Mutating a minibinder against an Aquimarina pterin diphosphokinase

The starting design was a minibinder of 69 residues, with three helices lying against loops and short strands of its target, the folate pathway enzyme 2-amino-4-hydroxy-6-hydroxymethyldihydropteridine diphosphokinase from Aquimarina.

Target sequence (possibly one domain of the protein): MKTKKTITELLISLGSNIEPRDFYLQQAVSLIKQHLGKVVNYSSVYQTPAWGFVSTTFLNACVTIQTDKDTKSALNILQHIEIDLGRKQKEGAAYEARPIDLDIIYSSEGIFCYRKLTVPHPLMQQRKFVLIPMLDIAAHQRHPLLHKTTQELLKNCTDSSEIRLTKYQLT

Starting binder: QPAGEISPELKKGYDNLSQEQLEEFYLYVKRLLREARASGEYSEAEIRLLESEAKHIAKRGFSPEILNQ

Structure prediction before any mutation:
């Protein structure tokens, strides 16, 4: 059969609550560029206050990337990046949580299901730390189940967190 | 909009999925519930939302093995 490379577009959420938080975000972006694909758009970096039982603040951002990988391969690469950055953190502070969370929010391939993990995440519509950075680069992109834009999702979101813009910029 | 309750739009979104896709969503929601109950890192509203989602999805009907995850 004929094979043509297709470009997959992914919207990826990044989060870190382990210092240095900005370092881990930037390292994740650098590794995404190296191993996964071109970053087409960057959100601002936001600070999320502690919530629930989490006592530390997060830095959160998102990026849009273009890749020649399918969503399954991209997920595996992102998980490898999380492990690599966790190994570096472990060498310095062996007992802390993972320094970086990388999640695929949306894929141009649509709804994705693999090993009991779905895209989109079942809670994303209730998480300001996901939705607020998405406004920077994907305000009009529609949720594949809800058929709502990011703007509409945020209007309906009941998360009361106070999300603050920071001076940090990803490159 | 009540926190911790699945919205009508999300119910419709799940209702439109294939049986295979919906099974995968069900399994993931159940995994997240186990993690949430074990870790304390999820809010009460998030746990109630996951429970509401699992309950709705389960109405489609799955094998007892799947439902008991």
């Amino acid at each position: 059969m004929k094979t043509k490379k297709t470009i997959t577009e992914l919207l990826i959420s990044l989060g870190s609550n382990i210092e240095p938080r900005d370092f881990y975000l930037q390292q994740a972006v650098s590794l995404i560029k190296q191993h996964l694909g071109k970053v087409v758009n960057y959100s601002s970096v936001y600070q999320t206050p502690a919530w629930g039982f989490v006592s530390t603040t997060f830095l959160n951002a998102c990026v849009t990337i273009q890749t020649d990988k399918d969503t399954k391969s991209a997920l595996n690469i992102l998980q490898h990046i999380e492990i690599d950055l966790g190994r570096k953190q472990k060498e310095g502070a062996a007992y802390e949580a993972r320094p970086i969370d990388l999640d695929i929010i949306y894929s141009s391939e649509g709804i994705f299901c693999y090993r009991k993990l779905t895209v989109p995440h079942p809670l994303m519509q209730q998480r300001k730390f996901v939705l607020i950075p998405m406004l920077d680069i994907a305000a009009h992109q529609r949720h594949p189940l809800l058929h709502k834009t990011t703007q509409e999702l945020l209007k309906n979101c009941t998360d009361s967190s106070e999300i603050r813009l920071t001076k940090y910029q990803l490159t | 909009q009540p926190a911790g309750e699945i919205s009508p739009e999300l119910k419709k979104g799940y209702d439109n999925l294939s049986q295979e896709q919906l099974e995968e969503f069900y399994l993931y929601v159940k995994r997240l519930l186990r993690e949430a109950r074990a870790s304390g890192e999820y809010s009460e509203a998030e746990i109630r939302l996951l429970e509401s989602e699992a309950k709705h999805i389960a109405k489609r009907g799955f094998s007892p093995e799947i439902l008991n995850q």

All structures and binding effects here were computed rather than measured, so they may be mistaken.

Binder helix 1 and the following loop gathered L10, Y14 and L17 around target L145, with E9 against target K148. Helix 2 laid F25 and Y28 across the target stretch from I111 to P122, and V29 and L32 also met P122. Binder Y42, together with E46, L49 and L50 on helix 3, surrounded target L123, and E46 formed a salt bridge with target R127. A script picked each mutation and applied it to the best design so far, called the parent.

Design 1. Q21K changed a glutamine on binder helix 2 that only grazed target I111 and C113. It was predicted to impair binding. The lysine rested on I111 and binder L50 reached target P122, but binder L27, Y28 and L32 lost touch with target K116, H121 and P122, respectively. Accommodating the new side chain may have shifted helix 2 at the expense of its other contacts.

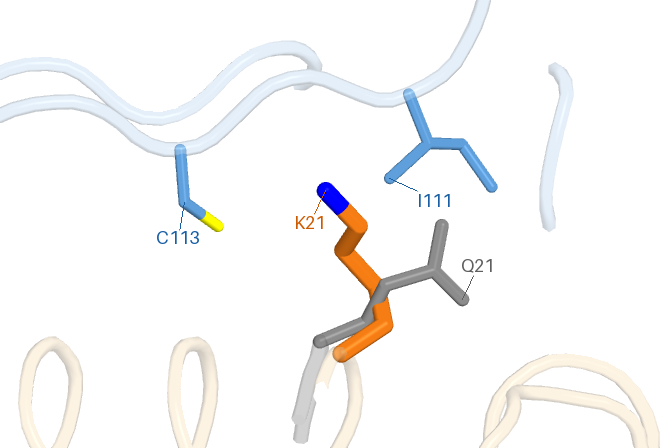
Q21K beside target I111 and C113, with the old side chain in gray, the new one in orange and target residues in blue. Each close-up shows one of several predicted models, with close polar atoms joined by dashes; some don't hold up in repeat predictions, and the text doesn't count them.

Design 2. L32F put an aromatic ring farther along helix 2, where the leucine had leaned on target P122. The result was computed to be strongly unfavorable. The phenylalanine touched both T118 and P122, but the binder sat in a different pose, which suggests that the ring did not fit the original arrangement.

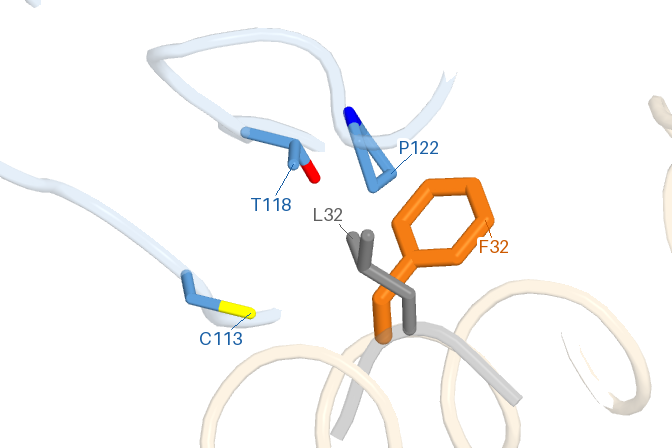
L32F near target C113, T118 and P122, with the old binder laid onto the new pose.

Design 3. F25Y added a hydroxyl to the helix 2 ring that nestled among target I111, C113, T118 and L145. A large loss of binding was predicted, and the complex could not be modelled with confidence. A hydroxyl needs both room and a hydrogen-bond partner, and this mostly nonpolar spot may have offered neither.

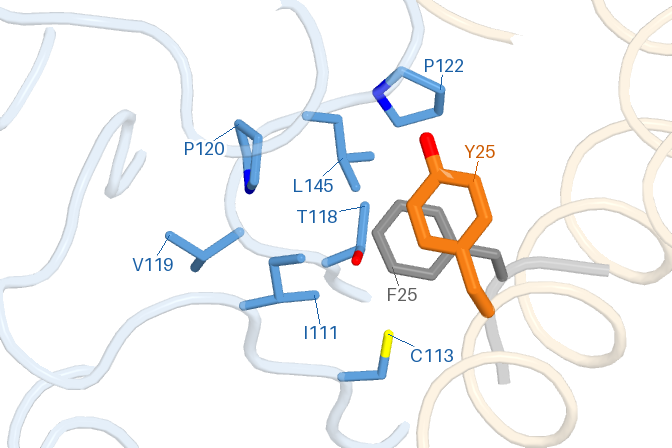
F25Y among target I111, C113, T118, P122 and L145.

Design 4. E9Y replaced the helix 1 glutamate lying against target K148. This was computed to be highly unfavorable, and no reliable pose emerged. Although the parent showed no salt bridge here, a flexible, acidic side chain probably suited the neighboring lysine better than a bulky, neutral ring.

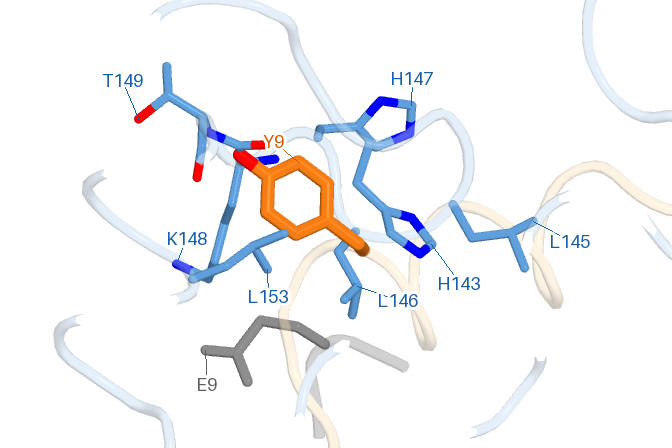
E9Y near target L145, L146 and K148, with the variant laid onto the parent's pose.

Design 5. Q21L tried a hydrophobic residue where the binder's glutamine skimmed target I111 and C113. The mutation was predicted to impair binding. The leucine settled against I111, while binder F25 came away from target L145, L27 from K116 and L32 from P122. As with lysine, closer contact with I111 came with losses along the helix, so charge alone seems unlikely to explain the problem.

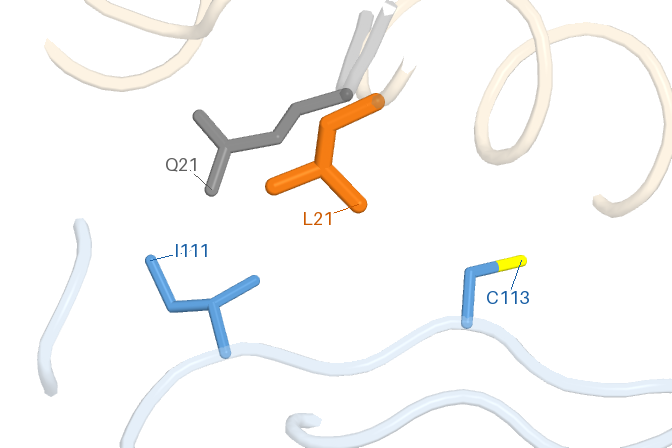
Q21L next to target I111 and C113.

Design 6. L17V shortened the leucine in the loop between binder helices 1 and 2, which had rested on target L145. Binding was predicted to suffer badly. The valine only brushed I111 and L145. Binder Q21 gained a hydrogen bond to the backbone of target I111, but F25, L27 and Y28 parted from target L145, K116 and H121, respectively. Leucine's shape probably helped hold the nonpolar cluster around L145 together.

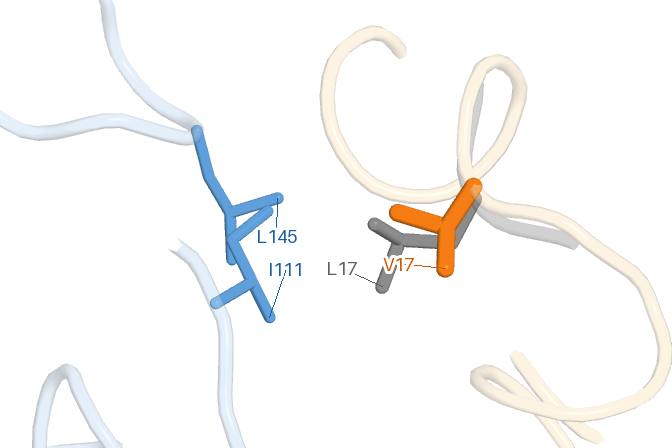
L17V with target I111 and L145.

Design 7. L50F enlarged a helix 3 residue that sat against target L123. It was computed to be very unfavorable, leaving the binder without a trustworthy placement. Binder Y42, E46 and L49 already surrounded L123, so there may have been no space for a rigid ring.

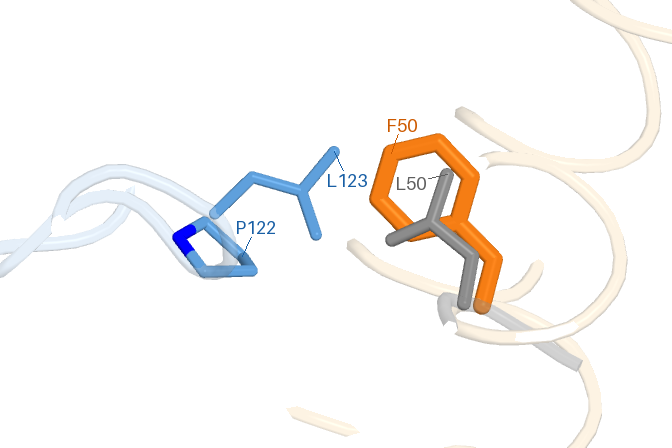
L50F beside target P122 and L123.

Design 8. L10F made the same exchange on helix 1, where the leucine touched target L145 and L146. The mutation was predicted to impair binding severely. No dependable pose was found, so the cause is uncertain, though a flat ring might fit these target leucines less well than a branched aliphatic side chain.

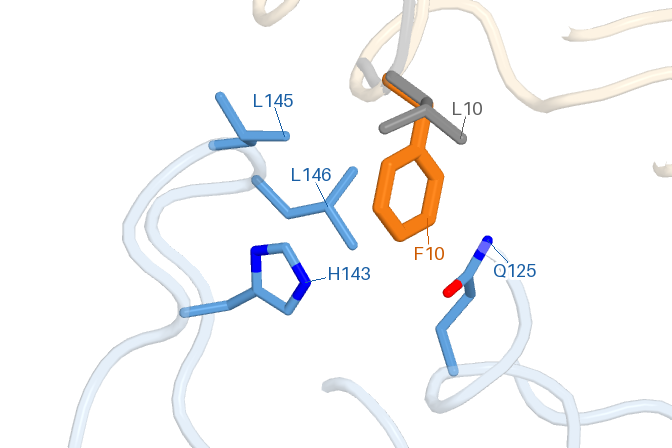
L10F near target Q125, H143, L145 and L146, with the variant laid onto the parent's pose.

Design 9. V29I added a methyl group to a helix 2 valine in contact with target P122. This was predicted to improve binding, and the design became the new parent. The isoleucine stayed on P122, while binder L27 lost its contact with target K116. The contacts do not explain the gain, but isoleucine may have filled the space by the proline more snugly while keeping valine's branching near the backbone.

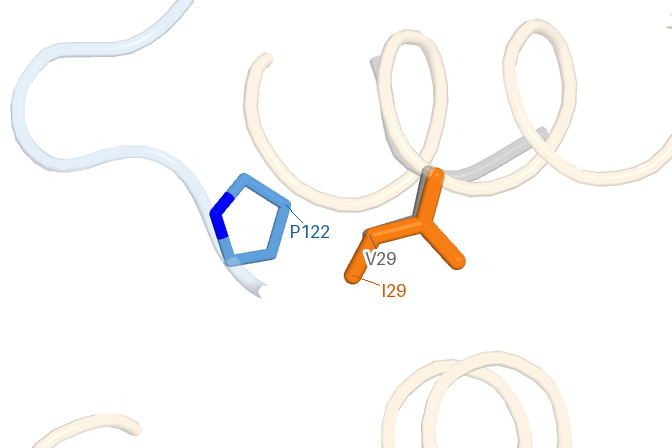
V29I against target P122.

Design 10. G13I, made on the parent carrying V29I, gave a side chain to a helix 1 glycine that lay just within reach of target L145. The change was computed to be strongly unfavorable, and the binder's position became uncertain. Glycine probably let the helix approach the target loop closely, leaving little room for isoleucine.

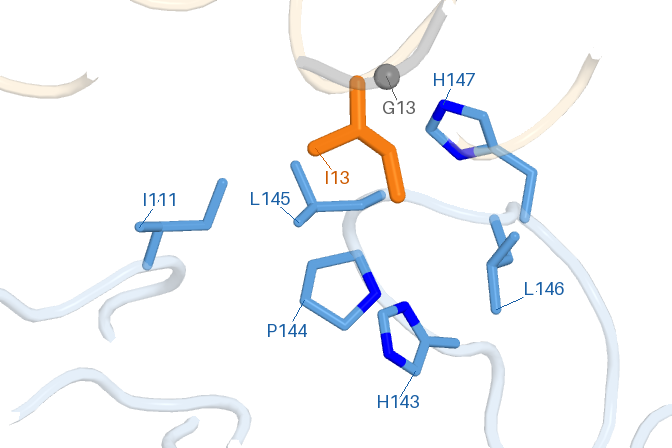
G13I near target H143, P144, L145 and L146, with the variant laid onto the parent's pose.

Design 11. L17M swapped the binder's loop leucine, which lay on target L145, for a longer, unbranched residue. A steep drop in binding was predicted. Methionine kept the contact, but binder F25 lost target L145, Y28 lost H121 and L32 lost P122. Together with the valine result, this suggests that the position needed leucine's particular shape as well as its hydrophobicity.

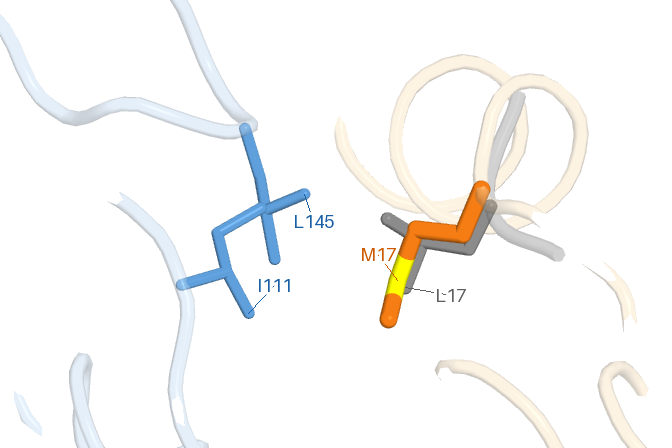
L17M with target I111 and L145.

Design 12. E9W placed the largest aromatic side chain where the helix 1 glutamate met target K148. It was computed to be very unfavorable and gave no convincing model of the complex. Like tyrosine, tryptophan removed a negative charge and added bulk, and these designs could not separate the two effects.

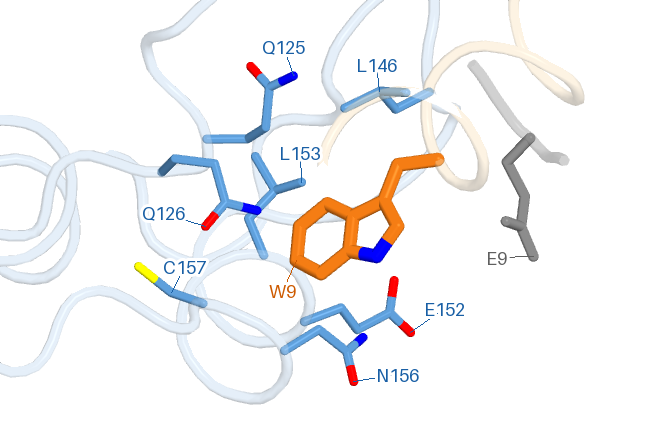
E9W shown with target Q125, Q126, L146, E152 and L153.

Design 13. E46P altered the helix 3 glutamate that, in this parent, touched target W51 and L123 and paired with R127. The mutation was predicted to impair binding greatly, and the pose could not be established. Proline cannot make that salt bridge, and its lack of a backbone NH may also have disturbed the helix.

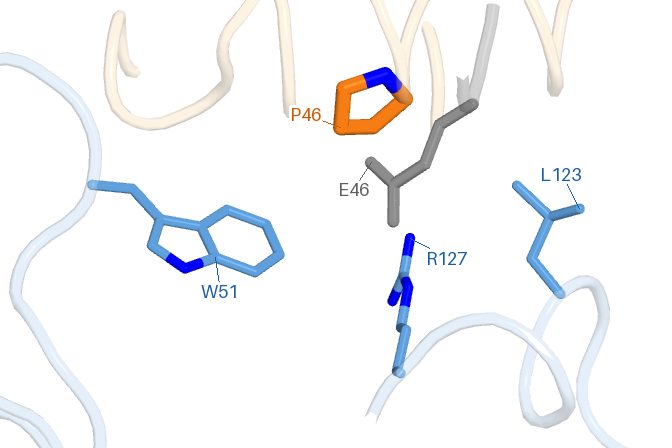
E46P near target W51, L123 and R127.

Design 14. E53K reversed the charge of a helix 3 residue in only faint contact with target P122 and Q125. The reversal was computed to be highly unfavorable, with no credible pose. A long, positive side chain may have been a poor match for this target loop, which also carries R127.

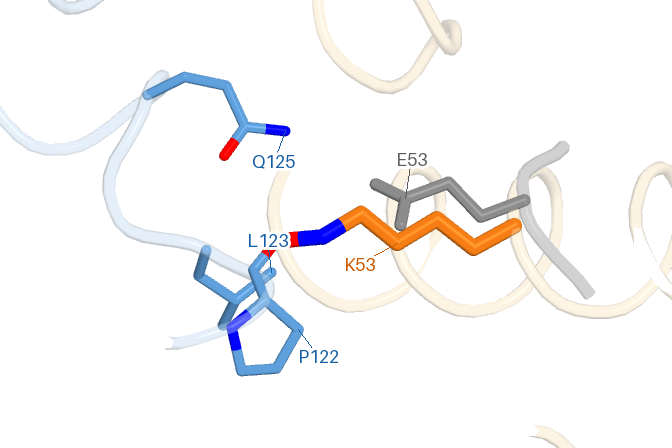
E53K beside target P122, L123 and Q125.

Design 15. Q21Y introduced a ring at the helix 2 glutamine, which in this parent rested on target C113. Binding was predicted to be much weaker. The tyrosine spread over target I111, F112 and C113, while binder F25 gave up target I111 and L145 for P122, and Y28 lost H121. The ring seems to have displaced F25. Every replacement tried at position 21 had now made contact with I111 and disrupted packing elsewhere on the helix.

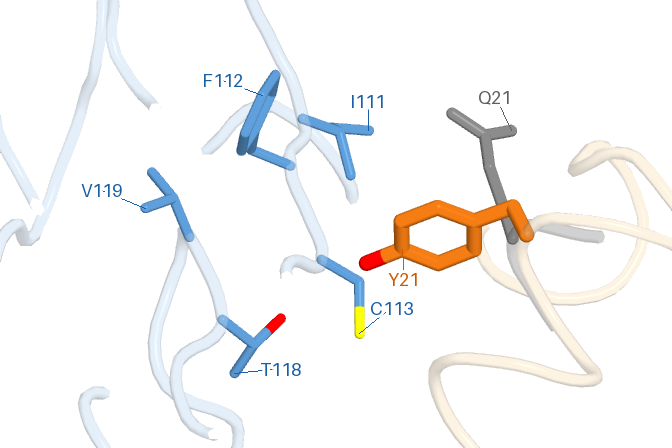
Q21Y with target I111, F112, C113, T118 and V119.

Design 16. E46W put a large aromatic group in place of the binder glutamate that bridged to target R127 and lay against W51 and L123. This was computed to be strongly unfavorable, and the binder could not be placed reliably. Tryptophan tolerates a helix better than proline does, so the lost charge pair is a plausible shared cause, though crowding could also have contributed.

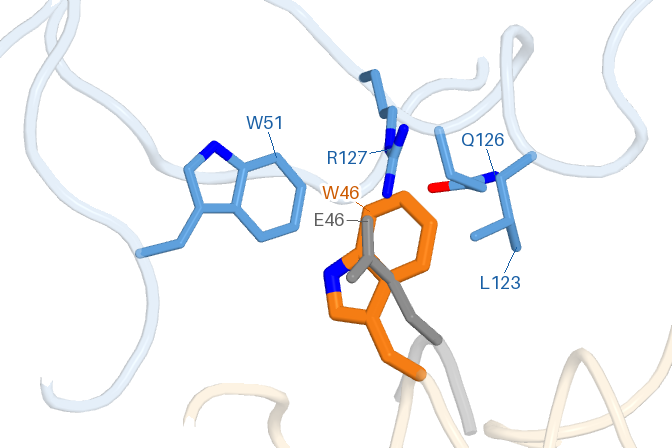
E46W near target W51, L123, Q126 and R127, with the variant laid onto the parent's pose.

Design 17. L10F was tried again, now alongside V29I, at the helix 1 leucine touching target L145 and L146. It was once more predicted to impair binding severely. This time a pose was obtained, with the ring against target Q125, H143, L145 and L146. The broader contact does not account for the loss, and it may have reflected a cramped fit.

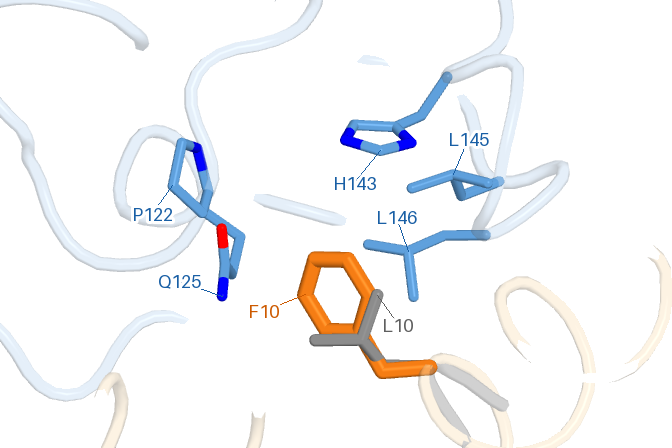
L10F among target P122, Q125, H143, L145 and L146.

Design 18. E53Q exchanged the acid for an amide on helix 3, where the glutamate had scarcely reached target P122 and Q125. The mutation was computed to be favorable and was kept. The glutamine formed a hydrogen bond to the backbone of P122. Its amide can donate to a backbone carbonyl, which a charged glutamate cannot, and that probably explains the gain. Lysine can donate too, so its poor result suggests that length or neutrality also mattered.

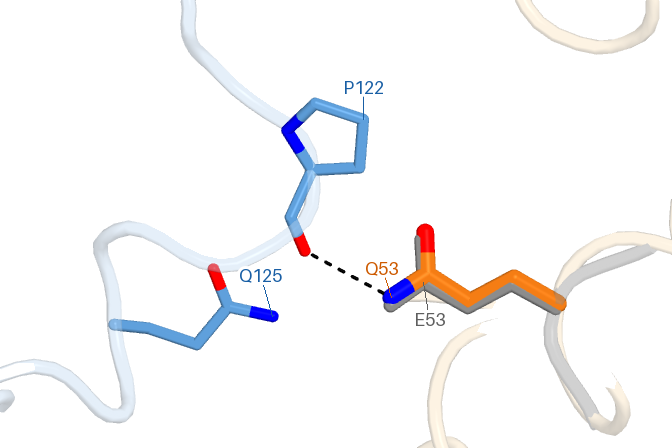
E53Q next to target P122 and Q125.

The best design overall was design 18, carrying V29I and E53Q, and it was predicted to bind far better than the start.

Final binder: QPAGEISPELKKGYDNLSQEQLEEFYLYIKRLLREARASGEYSEAEIRLLESQAKHIAKRGFSPEILNQ

Its interface was modelled with confidence and retained most of the starting contacts. Binder L27 no longer touched target K116, while binder R31 formed a hydrogen bond to that lysine's backbone. Binder R34 lay close to K116 as well, a possible source of repulsion that no mutation tested.

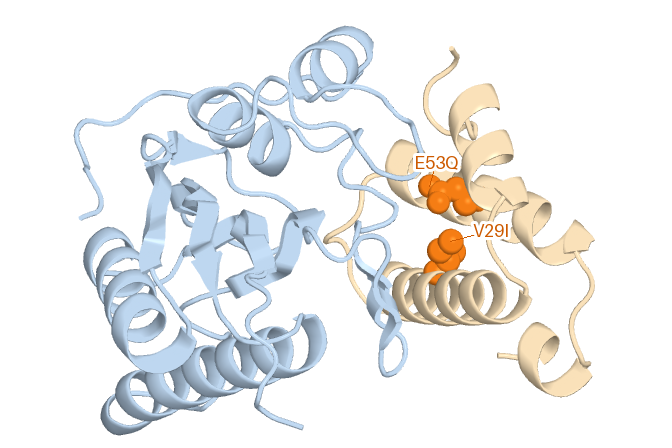
The whole final complex, with the target in pale blue, the binder in pale orange and the side chains changed by V29I and E53Q as orange spheres.

For this target, the predictions favored closely fitted nonpolar side chains around L145, P122 and L123. Around target L145, that meant leucines at binder positions 10 and 17, glycine at 13 and phenylalanine at 25. Target P122 was best served by isoleucine at 29 and leucine at 32, and target L123 by leucine at 50. Binder Y14, Y28, Y42 and L49 also carried the interface but were never varied. Among polar residues, the predictions favored glutamate at 46 for target R127, glutamate at 9 beside target K148, glutamine at 21, and glutamine at 53 for the backbone of target P122.

They argued against new aromatic rings at 9, 10, 21, 32, 46 and 50, a hydroxyl on F25, bulk at 13, proline at 46 and lysine at 21 or 53. Extra contacts at a mutated position often came with losses elsewhere, and the predicted gains came from conservative changes that left the surrounding packing largely in place.